# Designing a minibinder against a HicA family toxin

The target is a type II toxin-antitoxin system HicA family toxin from Alphaproteobacteria.

Target sequence: MSHHNKKVLEAIFAHPLGSNIDFKDVEHALASYGVAVEEKAANKVSLSKDGRSVIVHRPHQHTLPKDEVATIRGFLIDCGITPEKAA

Starting binder: DLKEVREILKILEKGEYEEYRDELEKLAKKYGLPSYLEDPILAYYTLKYIARNLSEKYLGISDAEFYAKFPAPKNIKKGKEKLKKFIREIIESQ

Co-folded model of the target and the binder:
Amino acid sequence: MSHHNKKVLEAIFAHPLGSNIDFKDVEHALASYGVAVEEKAANKVSLSKDGRSVIVHRPHQHTLPKDEVATIRGFLIDCGITPEKAA
Amino acid sequence: DLKEVREILKILEKGEYEEYRDELEKLAKKYGLPSYLEDPILAYYTLKYIARNLSEKYLGISDAEFYAKFPAPKNIKKGKEKLKKFIREIIESQ
């Protein structure tokens, strides 16, 4: 159900950022919004859509570093994917 | 009328994030973007999204053409300067 994926998207943009965002949930939610998620190396994940792409590092822990969240947020805004626009 | 373009240009003409954050948050709400801009990186991408929408509206530039002109910047302040020059060009083209 897209309800869970929208909740994940809301969590990515939340202030303050929660400490319990699972990166696997991020990958699944972004895929549901049309983002191609590709493993480039053991700790590198490529996010791409509409000819745009970014590289993020898979966290060793379940908590995403703020710099990675900022990268993901910027990529999502570039793609027009925000909680405010999500159905 | 170029009201929207002049609004973002005023924001782009400010130098530091703290000088334009509040105005940008108000403008972001109009575009359906997150209205809490906690850092300069998020603010940059908000400015870029608005500039992309204005480029389509006033110049008819496609998403692909716009994003080819504005790849992810290595320096946010230089990226913002590039957006400012582009917005001025929209005004000059009208």

All structures and binding outcomes here are computational predictions, and none has been measured in an assay.

## Helix 2, helix 3 and the loop between them

How does the binder mutant p.Tyr31Trp/p.Tyr36Gln/p.Tyr49Phe compare with its parent, the starting design? It ranks far lower. In the parent, Tyr31 in helix 2 makes a backbone hydrogen bond to target Lys85, and Tyr36 in the loop lies against target His15 and hydrogen-bonds to it. Tyr49 in helix 3 rests on target Ile77 and Lys85, with a hydrogen bond to the lysine. The mutant cannot be placed reliably on the target. Losing the ring at 36 or the hydroxyl at 49 may matter, but their effects cannot be separated from the added bulk at 31.

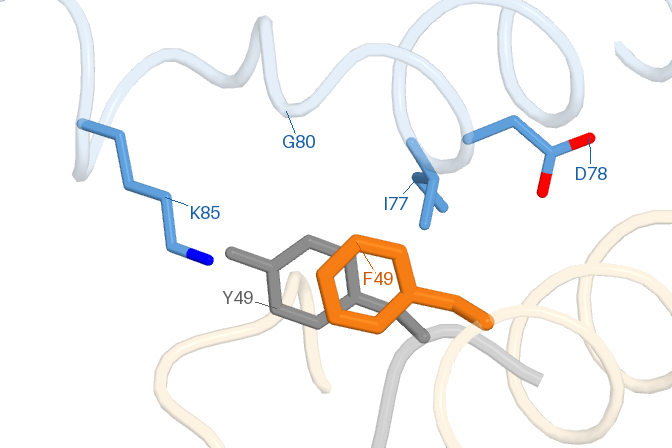
The p.Tyr49Phe substitution, with the old side chain in gray, the new one in orange, and target Ile77, Asp78, Gly80 and Lys85 in blue. Only one of the repeated predictions is pictured each time, with dashes for its possible hydrogen bonds; the text counts only contacts that most of the models share.

What follows from p.Tyr31His/p.Leu33Val/p.Glu38Lys? Predicted binding is much worse, with no dependable arrangement of the complex. The parent's loop residue Glu38 hydrogen-bonds to target His15 and forms a salt bridge with target Arg73, which a lysine could repel. That is a plausible cause, though the mutant also alters Tyr31, which bonds through the backbone to target Lys85, and shortens the lightly engaged Leu33.

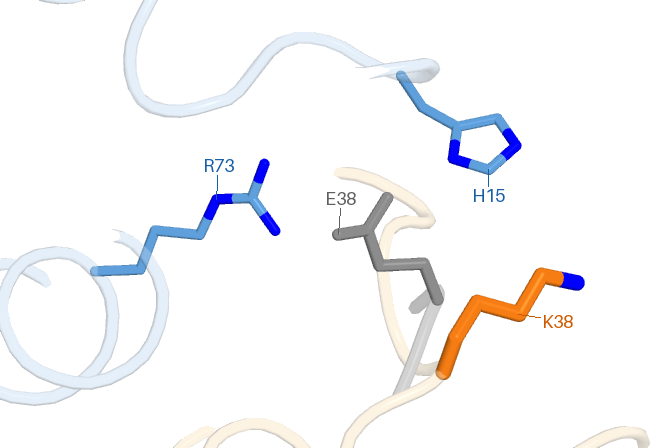
The p.Glu38Lys substitution beside target His15 and Arg73.

How does p.Ile41Glu, in helix 3, fare? It is computed to be strongly unfavorable. The parent's isoleucine sits against target Ala70, whereas the mutant has no well-defined position. An alanine methyl group offers a carboxylate nothing in exchange for lost water, so charge probably suits this spot poorly.

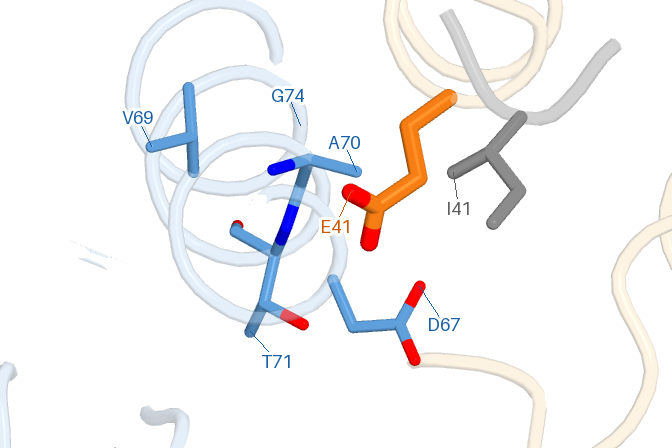
The p.Ile41Glu mutant overlaid on the parent's pose, near target Asp67, Val69, Ala70, Thr71 and Gly74.

## Helix 4 and the following loop

What does p.Tyr67Phe do in helix 4? The modelled interaction gets stronger, and this mutant becomes the parent. Phenylalanine keeps the ring's contacts with target Arg52 and Asp78 but gives up tyrosine's hydrogen bond to the Asp78 backbone. The binder's own Arg52, in helix 3, now bonds to that backbone instead. The ring seems to be the useful part, with the polar role better filled by another residue.

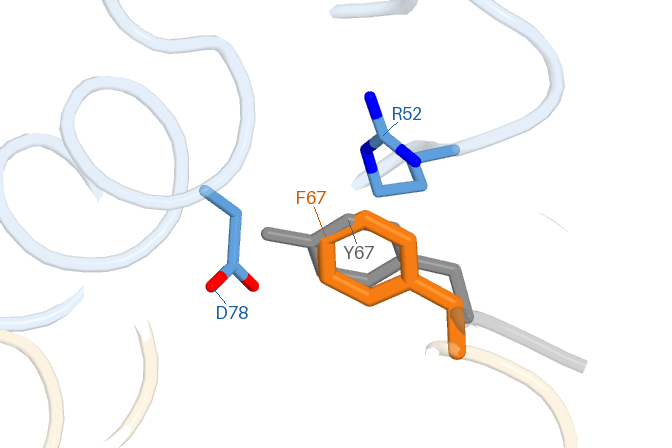
The p.Tyr67Phe substitution with target Arg52 and Asp78.

Where does the loop mutant p.Ala72Pro rank? Far below the parent. Binder Ala72 has no persistent contact with the target, yet the mutant's placement becomes uncertain, so contacts do not explain the result. Proline restricts the backbone and may distort the loop.

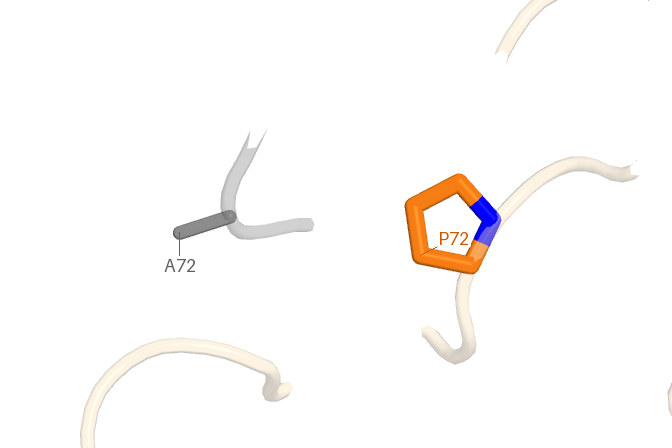
The p.Ala72Pro mutant overlaid on the parent's pose, with no target residue near enough to draw.

## Around target Phe13, Ile77 and Thr82

What is the effect of p.Pro34Tyr/p.Tyr45Ile/p.Arg52Tyr? The mutant is predicted to bind much worse. In the parent, loop residue Pro34 nestles against target Phe13 and Thr82, while in helix 3, Tyr45 covers target Gly74, Ile77 and Asp78 and binder Arg52 bonds to the Asp78 backbone. A compact ring, a broad aromatic face and a charged hydrogen-bond donor are all replaced at once. No trustworthy complex emerges, and any of them could be responsible.

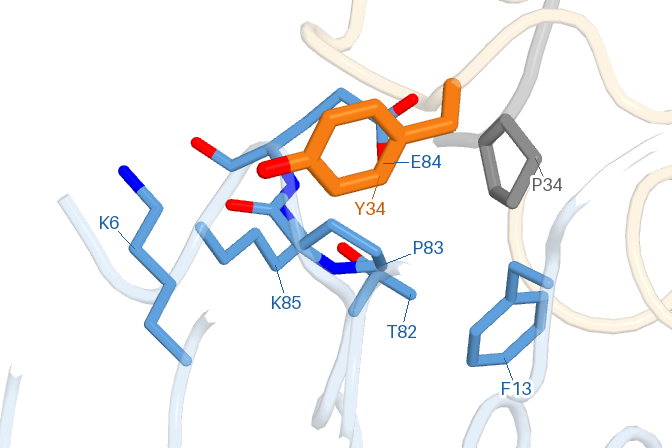
The p.Pro34Tyr substitution overlaid on the parent's pose, among target residues including Phe13, Thr82 and Glu84.

How does the loop respond to p.Leu33Tyr? The modelled interaction becomes far weaker. Binder Leu33 only grazes target Ile77, Thr82, Glu84 and Lys85, but with tyrosine the model finds no convincing fit. Light contact need not mean spare room, and the larger ring may crowd the interface or disturb the loop.

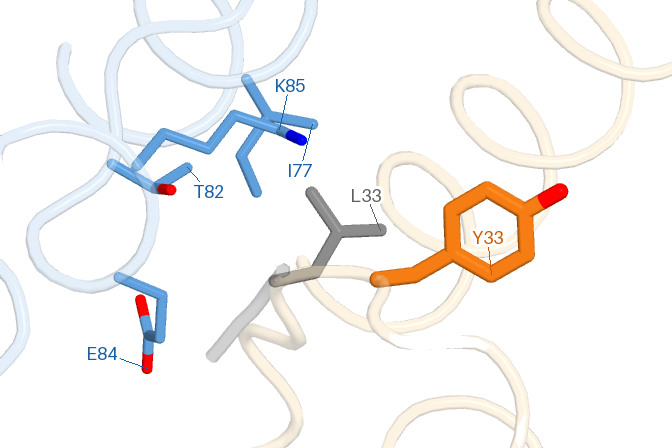
The p.Leu33Tyr mutant overlaid on the parent's pose, with target Ile77, Thr82, Glu84 and Lys85.

What happens with p.Pro34Ser/p.Glu38Gln/p.Leu42Phe? It ranks much lower, and its position on the target is unresolved. Serine lacks the ring that Pro34 sets against target Phe13 and Thr82, and glutamine lacks the charge for a salt bridge with target Arg73. Phenylalanine enlarges Leu42, a helix 3 residue that meets the same arginine in the starting design. Each is a possible cost, but none is isolated.

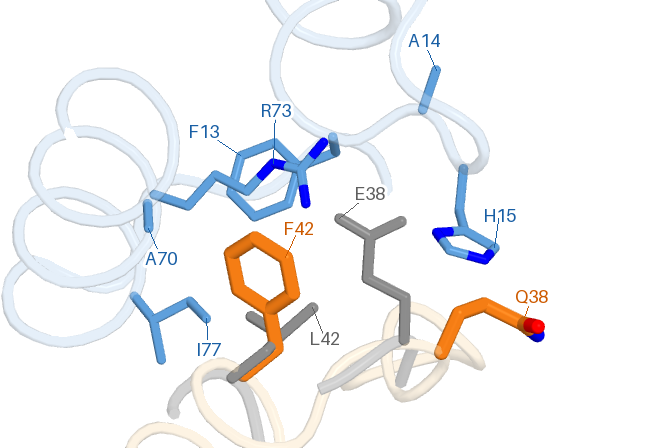
The p.Leu42Phe/p.Glu38Gln substitutions near target residues including Phe13, His15, Arg73 and Ile77.

## Along the target helix from Arg73 to Asp78

How does p.Phe67Lys compare with the parent? It is predicted to bind worse. Lysine still lies along target Arg52 but loses the ring's contact with target Asp78, and it forms no salt bridge there despite the opposite charge. Elsewhere, binder Pro34 gains contact with target Ile77 and binder Asp63 pairs with target Arg52, apparently without making up for the ring.

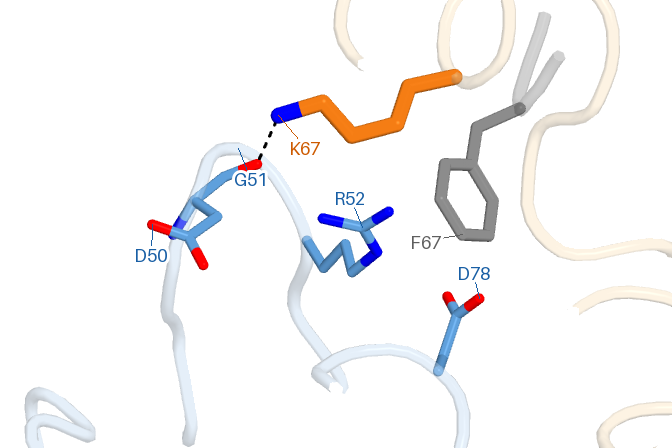
The p.Phe67Lys substitution with target Asp50, Gly51, Arg52 and Asp78.

What comes of p.Asp39Phe/p.Ile41Met/p.Lys48Ala? The combination is computed to be highly unfavorable and yields no reliable bound structure. In the parent, Lys48 in helix 3 leans on target Asp78 and forms a salt bridge with it, which alanine cannot do. That loss may contribute, but so may a bulky nonpolar ring at loop position 39, near target Arg73, or a more flexible chain at 41.

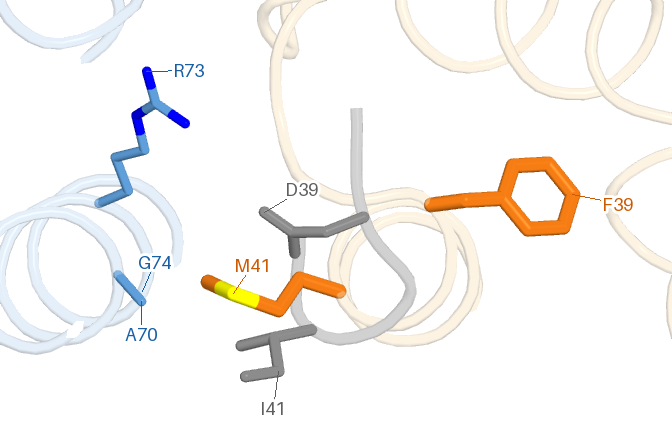
The p.Ile41Met/p.Asp39Phe substitutions overlaid on the parent's pose, near target Ala70, Arg73 and Gly74.

How does p.Thr46Val, in helix 3, fare? It ranks higher and is carried forward with Phe67. Both side chains only brush target Ile77, so no new contact explains the gain. Valine has nearly the shape of threonine, with a methyl in place of the hydroxyl, which may better suit a position beside a nonpolar isoleucine.

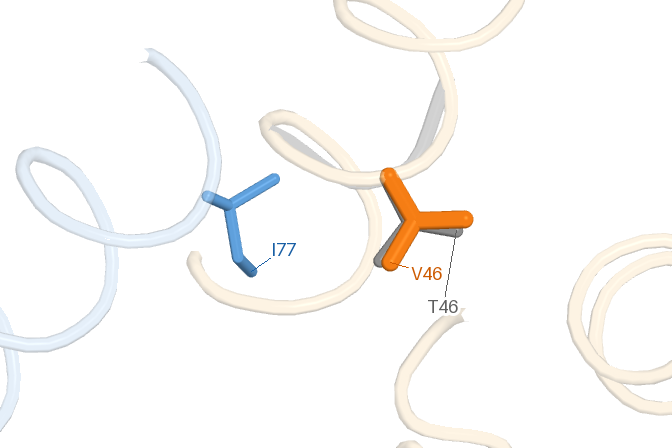
The p.Thr46Val substitution next to target Ile77.

What does p.Asp39Arg do in the loop? Predicted binding gets much worse. Binder Asp39 makes only glancing contact with target Arg73, and the mutant cannot be positioned with any certainty. Swapping a negative charge for a long, positive side chain could bring repulsion or crowding. Aspartate may also help shape the turn into helix 3.

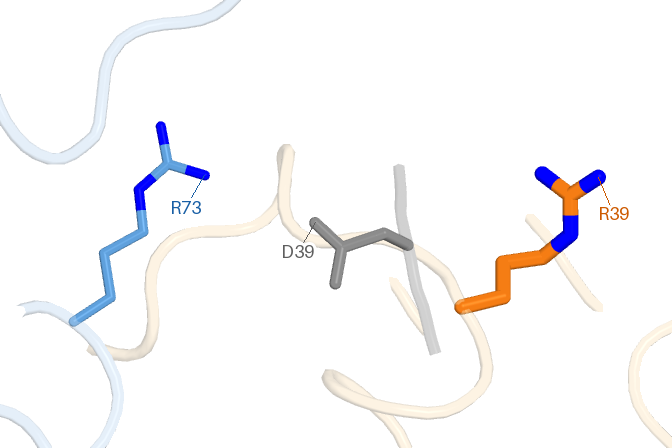
The p.Asp39Arg mutant overlaid on the parent's pose, beside target Arg73.

## Helix 3 and the helices beyond it

Where does p.Ser55Ala rank? Lower than the parent. Neither serine nor alanine keeps in touch with the target from this helix 3 position, so the interface offers no explanation. The hydroxyl may have a role within the binder's own fold.

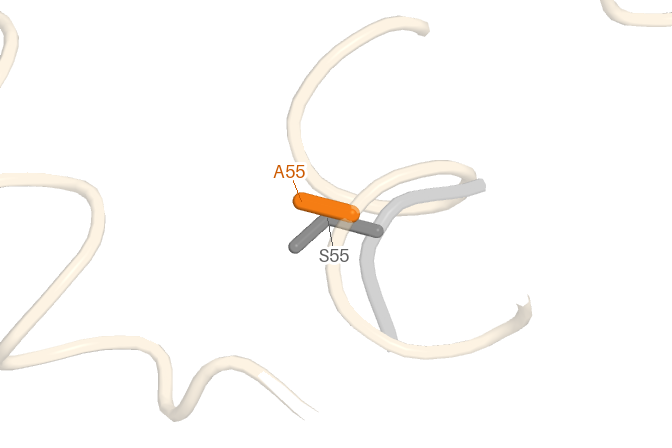
The p.Ser55Ala substitution, with no target residue close enough to show.

What is the effect of p.Lys48Arg? The modelled interaction weakens. Arginine keeps the salt bridge with target Asp78 but loses lysine's snug fit against that residue. The salt bridge from binder Glu38 to target Arg73, present at the start but absent from the parent's model, reappears. The result suggests that the fit at position 48 matters as well as its charge.

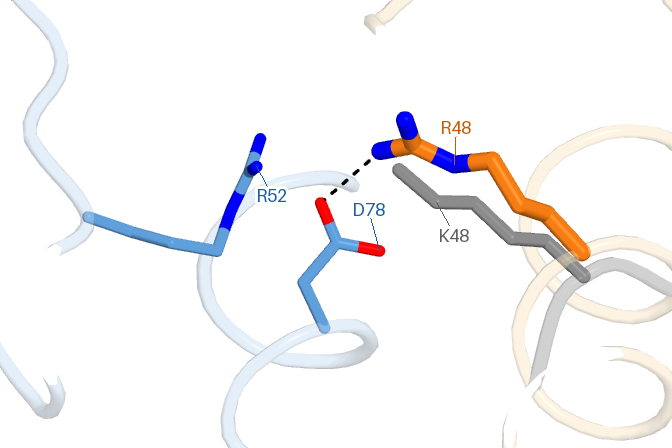
The p.Lys48Arg substitution with target Arg52 and Asp78.

What happens with p.Lys48Arg/p.Asp63Asn/p.Lys80Leu? This mutant is predicted to bind better and becomes the parent. Arg48 now both rests against target Asp78 and forms the salt bridge, despite lying near the like charge of target Arg52, and binder Glu38 again pairs with target Arg73. Position 63 in helix 4 goes from no lasting contact to a light touch on target Asp50, while position 80 in helix 5 has no steady contact before or after.

Since Arg48 alone ranks lower, the gain appears to need one or both accompanying substitutions. Removing a negative charge near target Asp50 could help, but Asn63 and Leu80 are not tested separately.

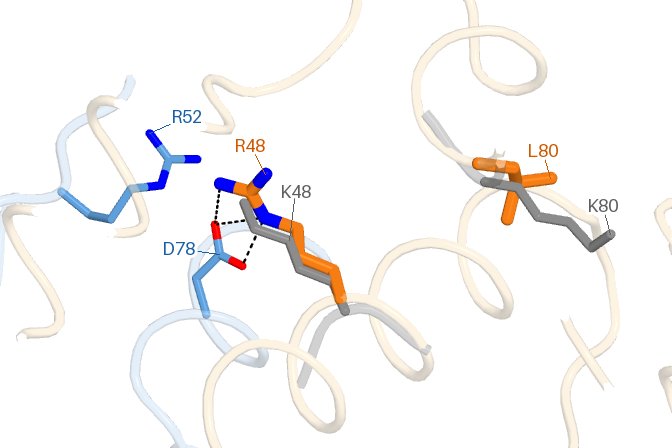
The p.Lys48Arg/p.Lys80Leu substitutions, shown with target Arg52 and Asp78.

## Beside target Arg52 and Asp78

How does p.Phe67Tyr fare in this parent? It ranks far lower. Tyrosine keeps the ring contacts and adds hydrogen bonds to target Arg52 and the backbone of target Asp78. However, binder Pro34 shifts contact from target Glu84 to Ile77, binder Tyr45 loses target Asp78, and binder Glu38 loses its salt bridge. Accommodating the hydroxyl seems to cost more across the interface than its hydrogen bonds return.

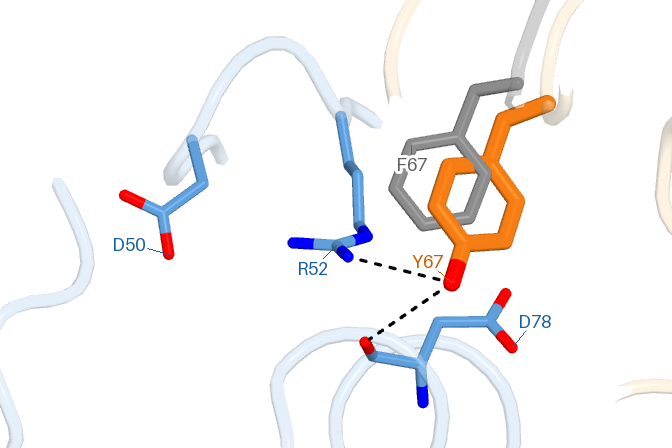
The p.Phe67Tyr substitution with target Asp50, Arg52 and Asp78.

What follows from p.Phe67Leu? The substitution is computed to be very unfavorable. Leucine retains contact with target Arg52 but not Asp78. Binder Tyr45 also loses target Asp78, and binder Pro34 loses target Glu84. The binder's Arg52 replaces Arg48 as the positive charge close to the target's Arg52. Nonpolar character alone appears insufficient, since leucine, like lysine, fails to span the target residues that a flat ring covers.

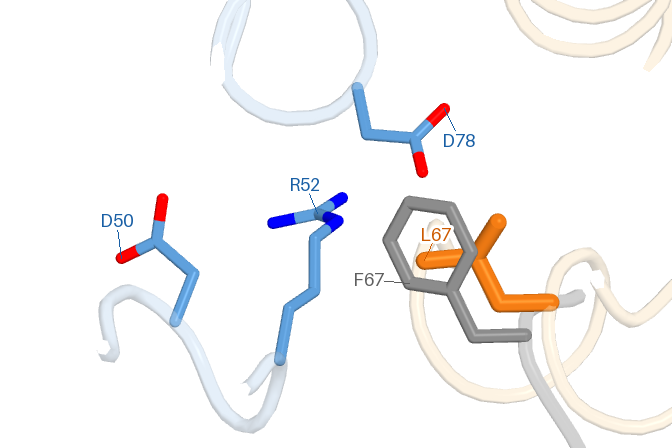
The p.Phe67Leu substitution near target Asp50, Arg52 and Asp78.

How does p.Gly32Gln/p.Leu42Asp/p.Phe67Tyr compare? The modelled interaction is much weaker, and the binder shifts on the target. In the loop, Gly32's backbone hydrogen bond to target Thr82 gives way to faint glutamine contacts with target Thr82, Glu84 and Lys85. Position 42 trades a slight touch on target Ile77 for a salt bridge with target Arg73, while binder Glu38 loses its own bridge to that residue. Tyr67 keeps the ring contacts, but binder Tyr45 comes away from target Ile77 and Asp78. Tyr67 alone already ranks far lower, so the share of the other substitutions is unclear.

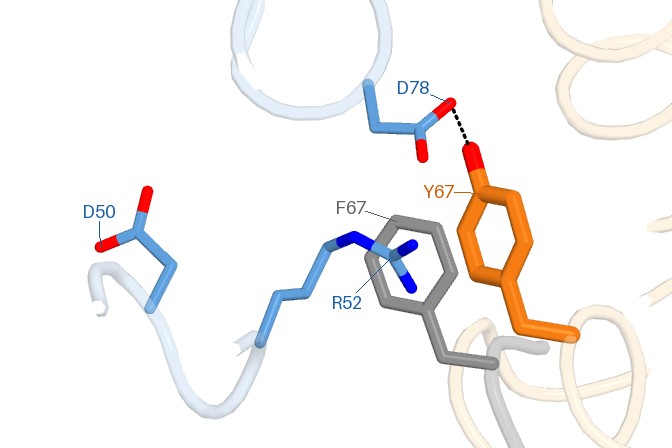
The p.Phe67Tyr substitution in the combined mutant, with target Asp50, Arg52 and Asp78.

## The whole interface

The best design is p.Thr46Val/p.Lys48Arg/p.Asp63Asn/p.Tyr67Phe/p.Lys80Leu. It ranks far higher than the starting binder, and its interface is predicted with confidence.

Final binder: DLKEVREILKILEKGEYEEYRDELEKLAKKYGLPSYLEDPILAYYVLRYIARNLSEKYLGISNAEFFAKFPAPKNIKKGLEKLKKFIREIIESQ

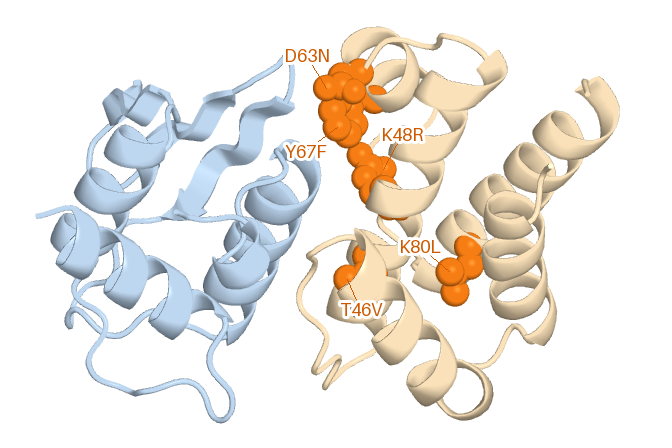
The final complex, with the target in pale blue, the binder in pale orange, and side chains that differ from the start as orange spheres.

The predictions favor a binder that lays aromatic rings around target Ile77 and Asp78. Binder Tyr45 covers target Gly74, Ile77 and Asp78, Tyr49 meets target Ile77 and Lys85, and Phe67 spans target Arg52 and Asp78. The evidence is clearest at 67, where phenylalanine outranks tyrosine, leucine and lysine. Positive side chains at binder positions 48 and 52 engage the charge and backbone of target Asp78, though arginine at 48 is favored only in the mutant that also carries Asn63 and Leu80. Nonpolar valine is preferred to threonine at 46.

The favored designs also keep the stretch leading into helix 3. Binder Tyr31 and Gly32 make backbone hydrogen bonds to target Lys85 and Thr82, compact Pro34 fits against target Phe13, Thr82 and Glu84, aromatic Tyr36 meets target His15, and acidic Glu38 engages target His15 and Arg73. These positions, like 45, 49 and 52, change only in combinations, so their individual needs are less certain.

The predictions argue against tyrosine at binder position 33, arginine at 39, glutamate at 41, alanine at 55 and proline at 72. They also disfavor gaining a hydrogen bond or salt bridge at the expense of the close aromatic fit around target Asp78.